Student: The target is a DUF1330 domain-containing protein from Gammaproteobacteria: MKALMIIQASITDLEKFKAYSAKAPSVVQQFGGKYVCIRTESEQLEGDNDSRKIVISEWPSMDAARKFWHSHEYQEIKKLRKDAATINVYLVEKN

The starting binder is a nanobody, numbered sequentially along its chain: QVQLVESGGGLVQPGGSLRLSCAASGSVSSFYRVGWYRQAPGEQRESVASMKDDGTTNYADSVKGRFTISRDNAKNTVALQMNSLKPEDTAVYYCHAELPSWVGNVHYWGQGTQVTVSS

The predicted pose of the binder on its target:
Amino acid sequence: MKALMIIQASITDLEKFKAYSAKAPSVVQQFGGKYVCIRTESEQLEGDNDSRKIVISEWPSMDAARKFWHSHEYQEIKKLRKDAATINVYLVEKN
Amino acid sequence: QVQLVESGGGLVQPGGSLRLSCAASGSVSSFYRVGWYRQAPGEQRESVASMKDDGTTNYADSVKGRFTISRDNAKNTVALQMNSLKPEDTAVYYCHAELPSWVGNVHYWGQGTQVTVSS
Repeated sequence: MKALMIIQASITDLEKFKAYSAKAPSVVQQFGGKYVCIRTESEQLEGDNDSRKIVISEWPSMDAARKFWHSHEYQEIKKLRKDAATINVYLVEKN
Repeated sequence: QVQLVESGGGLVQPGGSLRLSCAASGSVSSFYRVGWYRQAPGEQRESVASMKDDGTTNYADSVKGRFTISRDNAKNTVALQMNSLKPEDTAVYYCHAELPSWVGNVHYWGQGTQVTVSS
């Protein structure tokens, strides 16, 4: 079963975050992931105002996504975004 | 690490043909766009042909009808068939790929392969 990694983020330091954003796509690809929703507009239909960006990547399995997340490669580039964004990350299995 | 390696360049007479190939280190179908750019001495690098992940192709006006881009997902390669070559096609040809990212697309380039069209 494929998996979705769903990210809600506010970028607070764009210049610092650019370093992360330059490296993340290749690591995602290396571990079999693909961005399916990124740099696109979201429309809030209900609830309190929430201007966080929504990014979604698709993975061949929950295990592939976990392997990416816990990989040495990803954990090194993750440091590049420290203090540059507030981020919530969810991993869900796709029906 | 994305790596792109071109092959197939060389010297050819006007009217001749060459086929360029680019081997990619990742799945070629996972890139948002793959393609070929070229640069002649003293000129800006220009797009020659590209293919999006949905198969949509685009060609520079100067090469339409003469050049064909294709990809082979099994071999993980992108090719450029160049027919009816002209002296003005002389350039270094670069394999190019891009992935979407948070702040913009990330671009990856090969080292280039020389194509020379001369009598």

All structures and binding outcomes here are predicted rather than measured.

What happens with tyrosine in place of the binder's Leu99 and glycine in place of Ser101?

Tutor: Computed binding goes down sharply. In the binder's CDR3 loop, Leu99 rests against target Pro25 and Gln29, while Ser101 touches Pro25 and hydrogen-bonds to target Ser21 and Arg39. The new design has no reliable placement, and the effects of its changes can't be separated.

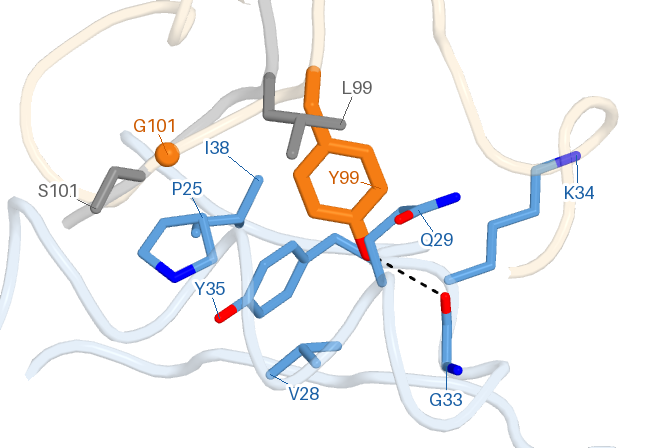
Tyrosine in place of Leu99 and glycine in place of Ser101, with old side chains gray, new ones orange, and target residues including Pro25 and Gln29 blue. Throughout, dashed lines are the polar contacts of just the one model drawn; the description keeps to bonds found in a majority of the models.

Student: What about valine in place of Ser30 and histidine in place of Asp53?

Tutor: Predicted affinity is lower. Ser30's hydrogen bond to target Gln29 and Asp53's salt bridge to target Lys34 disappear, and binder Phe31 leaves Gln29. Valine touches both target residues, but that apparently doesn't replace the polar pairings.

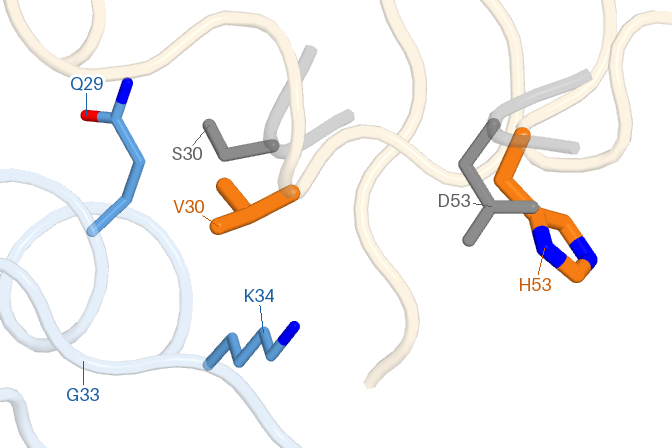
Valine in place of Ser30 and histidine in place of Asp53, with target Gln29 and Lys34.

Student: Isoleucine in place of Ser101, with serine in place of Gly104?

Tutor: This comes out far behind in the prediction, with no dependable bound structure. Gly104 only grazes target Arg39, so disturbing the closely engaged Ser101 is a plausible cause, though either change could be responsible.

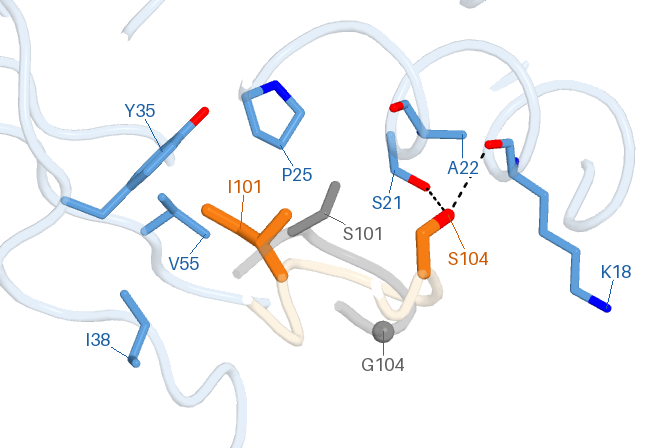
Isoleucine in place of Ser101 and serine in place of Gly104, with target Ser21 and Pro25.

Student: And tyrosine in place of Ser101, alone?

Tutor: Predicted affinity is much lower, and the binder's position becomes uncertain. Serine sits among target Ser21, Pro25 and Arg39, where an aromatic ring probably lacks room.

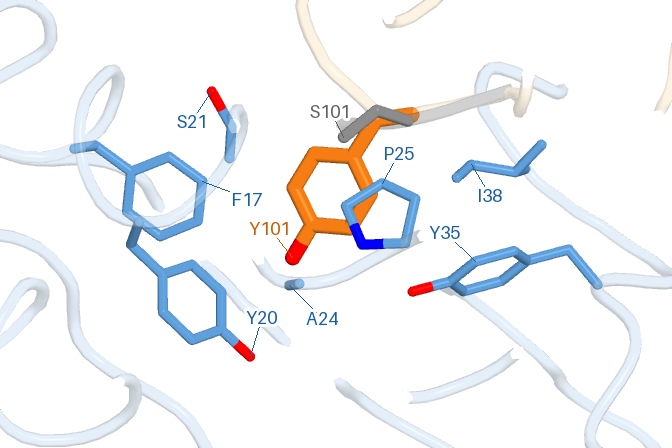
Tyrosine in place of Ser101, with target Ser21, Pro25 and Ile38.

Student: How about isoleucine in place of Leu99, alanine in place of Val106 and asparagine in place of Tyr108?

Tutor: Computed binding drops steeply, leaving no trustworthy complex. The original residues lie along the target helix that carries Pro25, Tyr108 only loosely. Reshaping and shrinking that hydrophobic cover may be the cost, but no single change can be blamed.

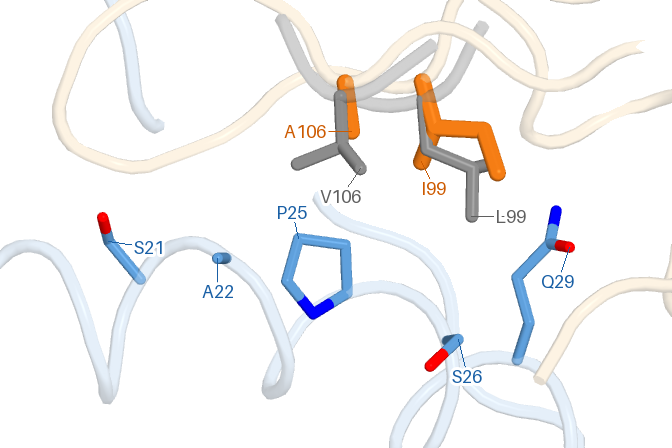
Isoleucine in place of Leu99 and alanine in place of Val106, with target Ala22, Pro25 and Gln29.

Student: What does tryptophan in place of Leu99 do?

Tutor: It puts the design far behind in the prediction, without a settled position. Leucine's spot against target Pro25 and Gln29 seems to need a particular shape, which a larger hydrophobic group doesn't supply.

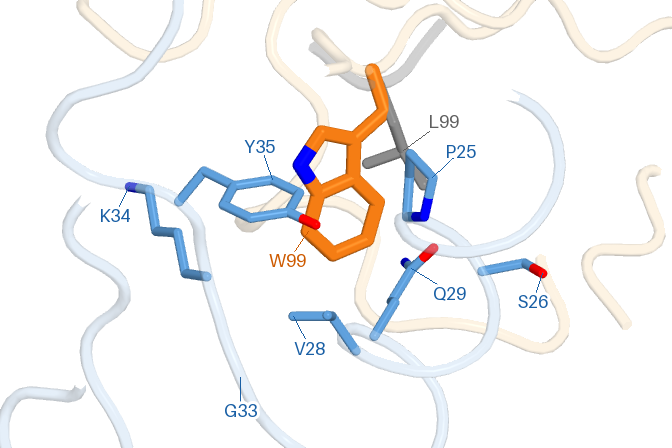
Tryptophan in place of Leu99, with target Pro25 and Gln29.

Student: And glycine in place of Ser101 by itself?

Tutor: Computed binding goes up, making this the current lead. Glycine gives up serine's side-chain contacts but keeps the backbone hydrogen bond to target Arg39. The backbones of binder Trp102 and Val103 now bond to target Ser21, and Trp102 also bonds to target Tyr35. Removing the side chain may let the loop settle better. It also points to tyrosine at 99 as the trouble in the first design.

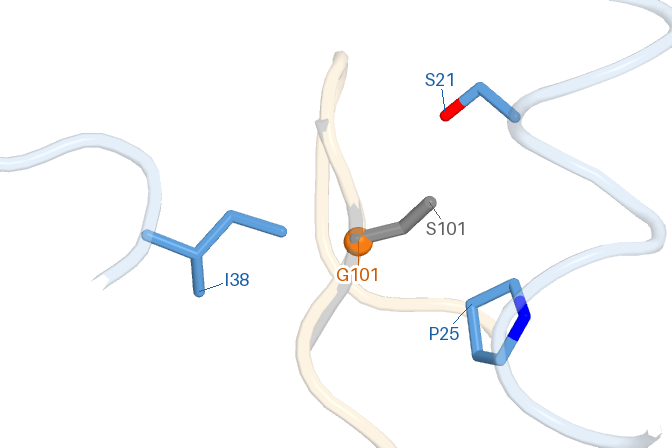
Glycine in place of Ser101, with target Ser21, Pro25 and Ile38.

Student: Building on that, what about leucine in place of the binder's Phe31?

Tutor: Predicted affinity is about the same, so the change isn't kept. Leucine leans on target Gln29 as phenylalanine does, and a new backbone hydrogen bond from binder Gln1 to target Ser26 brings no evident gain.

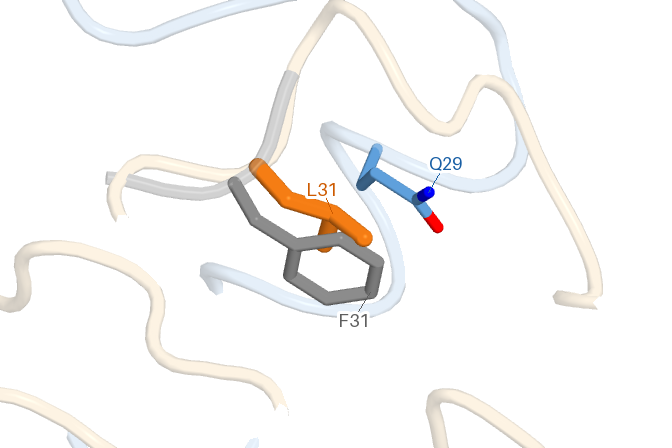
Leucine in place of binder Phe31, with target Gln29.

Student: Glutamate in place of Gly101?

Tutor: Computed binding falls a long way, and no reliable arrangement emerges. Although target Arg39 offers an opposite charge nearby, glutamate probably can't fit where glycine's backbone bonds to it.

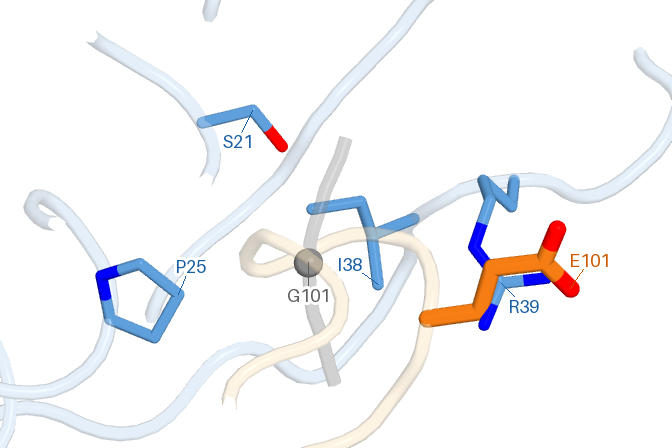
Glutamate in place of Gly101, overlaid on the earlier design's pose, with target Ser21 and Arg39.

Student: Then leucine in place of Gly101, isoleucine in place of Val103 and arginine in place of Tyr108?

Tutor: That design comes out far behind in the prediction and can't be placed with confidence. In the current lead, Val103 touches target Leu14 and Lys18, and Tyr108 touches target Ser26. Either change could matter, but crowding at 101 would match the other large residues tried there.

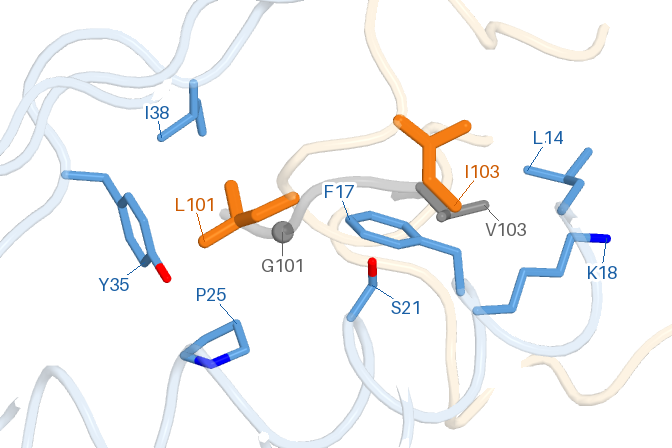
Leucine in place of Gly101 and isoleucine in place of Val103, with target Leu14, Lys18 and Ser21.

Student: What of phenylalanine in place of Ser27, aspartate in place of Ser30 and phenylalanine in place of Trp102?

Tutor: Predicted affinity is lower. Trp102 fills a hydrophobic target pocket lined by Ile7, Ala9, Phe17, Tyr20, Ile38 and Val55. Phenylalanine occupies it too, but misses Ala9 and, lacking a ring NH, can't hydrogen-bond to Tyr35. Position 30 also loses its bond to target Gln29, while 27 stays peripheral, so the loss may be shared.

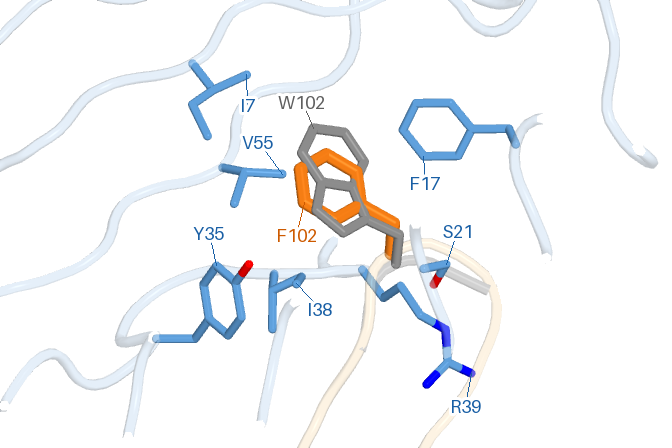
Phenylalanine in place of Trp102, with target Ile7, Phe17 and Tyr35.

Student: And just isoleucine in place of Val103?

Tutor: Computed binding holds about level, and the current lead stays. Isoleucine keeps valine's contacts and reaches target Phe17, but the extra packing yields no clear benefit.

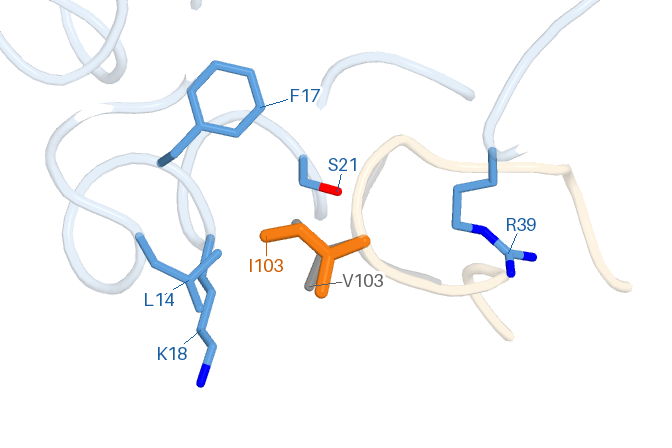
Isoleucine in place of Val103, with target Leu14, Phe17 and Lys18.

Student: How do tyrosine in place of Val28 and phenylalanine in place of Ser29 fare?

Tutor: They come out ahead in the prediction, and both join the current lead. Val28 has no stable contact, whereas tyrosine lies against target Gly32 and bonds through its backbone to target Gln29. Binder Phe31 gains contact with the target from Gly32 to Lys34, though Ser30 loses its hydrogen bond. Phe29 hardly meets the target, so any contribution may come through shaping this loop, CDR1.

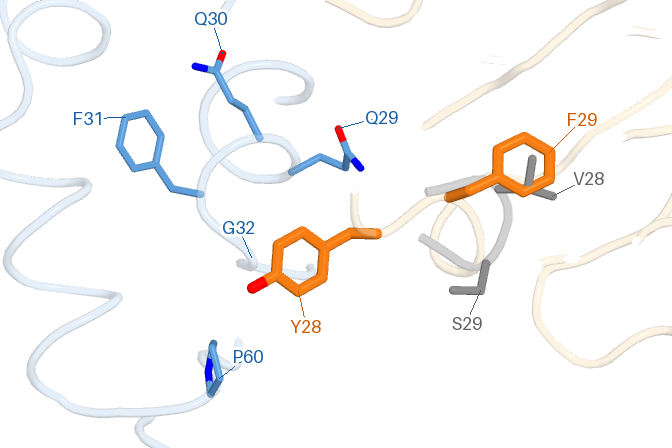
Tyrosine in place of Val28 and phenylalanine in place of Ser29, with the old binder overlaid on the new pose beside target Gln29 and Gly32.

Student: What about leucine in place of Phe31, isoleucine in place of Val103 and aspartate in place of Gly104?

Tutor: Predicted affinity is higher, and all three carry forward. The contacts don't readily explain it: binder Tyr28 gains target Phe31, but several interactions vanish, including the backbone bonds to target Ser21. The first two changes are neutral individually in an earlier lead, which hints at aspartate or the combination. Its charge might suit target Arg39, though they scarcely touch.

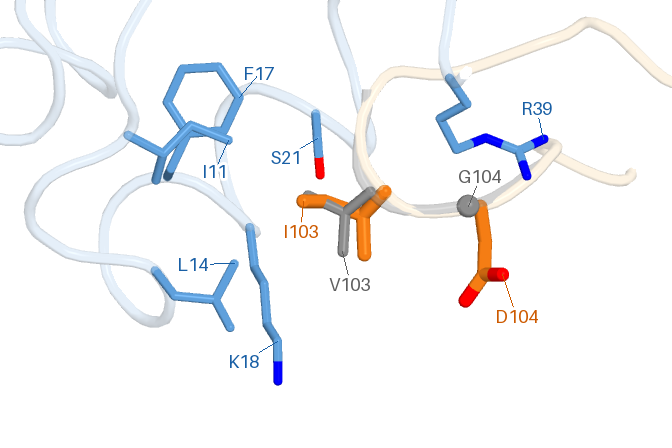
Isoleucine in place of Val103 and aspartate in place of Gly104, with target Ser21 and Arg39.

Student: Tryptophan in place of Pro100, with asparagine in place of His107?

Tutor: Computed binding goes down heavily. Proline only brushes target Pro25, Tyr35 and Ile38, while tryptophan presses against Ile38, and neither residue at 107 engages the target. Neighbouring binder residues even gain contacts, so the interface offers no clear explanation.

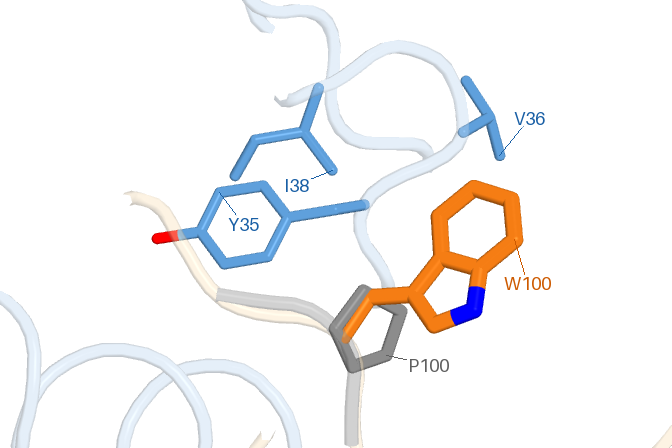
Tryptophan in place of Pro100, with target Tyr35, Val36 and Ile38.

Student: Suppose tryptophan in place of Pro100 comes with isoleucine in place of Thr57?

Tutor: Predicted affinity is again much lower. Position 57 has no lasting target contact either way, and tryptophan meets target Ile38 and Arg39. Suspicion falls on the change the two designs share.

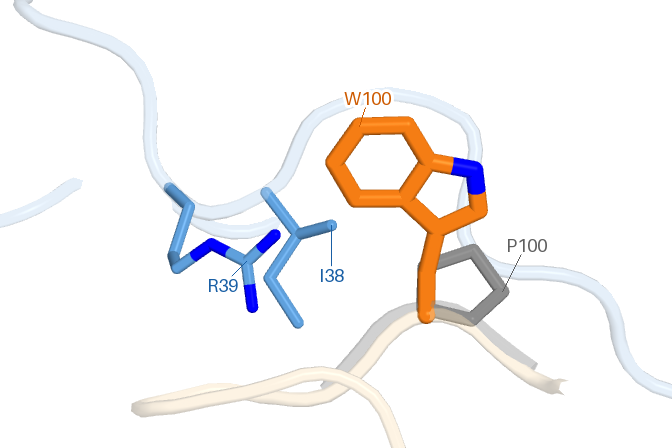
Tryptophan in place of Pro100, with target Ile38 and Arg39.

Student: And tryptophan in place of Pro100 alone?

Tutor: It comes out far behind in the prediction, now with no credible placement, so this change suffices for the loss. Proline restricts the backbone and may hold CDR3 in shape despite touching the target so lightly. Tryptophan's bulk could also interfere.

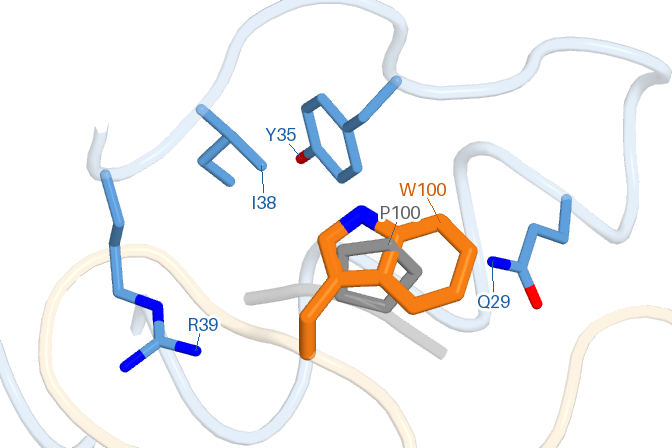
Tryptophan in place of Pro100, with target Gln29, Tyr35 and Ile38.

Student: What happens with proline in place of Ser27 and arginine in place of Val106?

Tutor: Computed binding drops sharply, and the bound arrangement is uncertain. In the current lead, Ser27's backbone bonds to target Gln29 and Val106 covers target Pro25. Proline could distort CDR1, and arginine puts a long, charged group at a nonpolar contact. Either could be responsible.

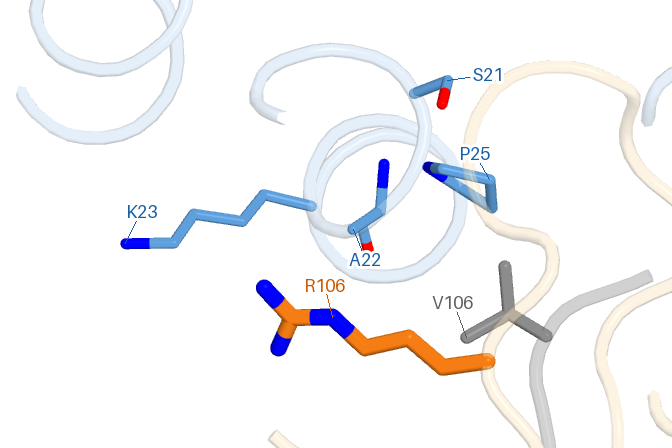
Arginine in place of Val106, overlaid on the earlier design's pose, with target Ala22 and Pro25.

Student: How about phenylalanine in place of Tyr32, methionine in place of Val34 and tryptophan in place of Pro100?

Tutor: Predicted affinity is lower. Without tyrosine's hydroxyl, position 32 still touches target Gln29 but loses its hydrogen bond. Position 34 stays off the target, tryptophan meets target Ile38, and binder Asp104 gains a backbone bond to target Arg39. Why the loss is milder than in the other Trp100 designs is unclear.

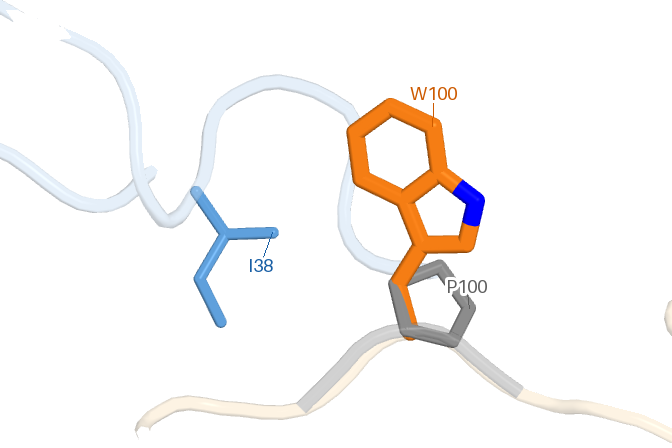
Tryptophan in place of Pro100, with target Ile38.

Student: Which design is best overall?

Tutor: The current lead, which comes out far ahead of the start in the prediction and has a confidently modelled interface. It carries Tyr28, Phe29, Leu31, Gly101, Ile103 and Asp104: QVQLVESGGGLVQPGGSLRLSCAASGSYFSLYRVGWYRQAPGEQRESVASMKDDGTTNYADSVKGRFTISRDNAKNTVALQMNSLKPEDTAVYYCHAELPGWIDNVHYWGQGTQVTVSS

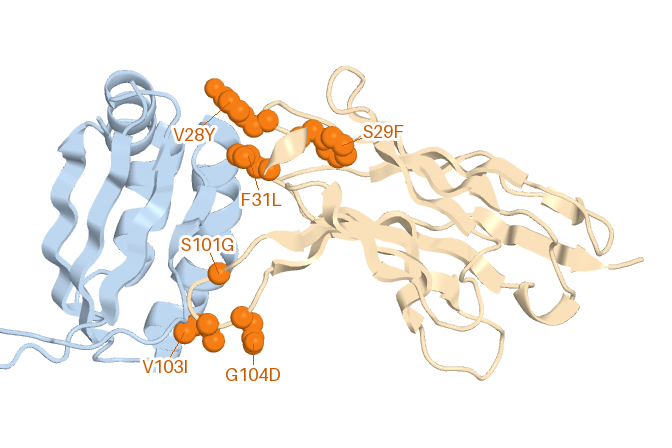
The whole final complex, with the target pale blue, the binder pale orange and side chains that differ from the start as orange spheres.

Student: So what does this target want from a binder?

Tutor: The predictions favor a CDR3 that puts tryptophan at 102 into the hydrophobic pocket, hydrogen-bonded to target Tyr35, preceded by proline at 100 and glycine at 101. Aliphatic Leu99 and Val106 cover target Pro25, polar Asn105 bonds to target Arg39, and 103 accepts valine or isoleucine.

Around target Gln29, they favor backbone hydrogen bonds from binder positions 27 and 28, tyrosines at 28 and 32, and a hydrophobic residue at 31. An acidic residue at 53 pairs with target Lys34.

They disfavor large side chains at 101, aromatics at 99 and tryptophan at 100. Less certainly, since these changes never appear alone, they argue against shrinking Trp102, replacing Val106, or removing the polar contacts of Tyr32 and Asp53.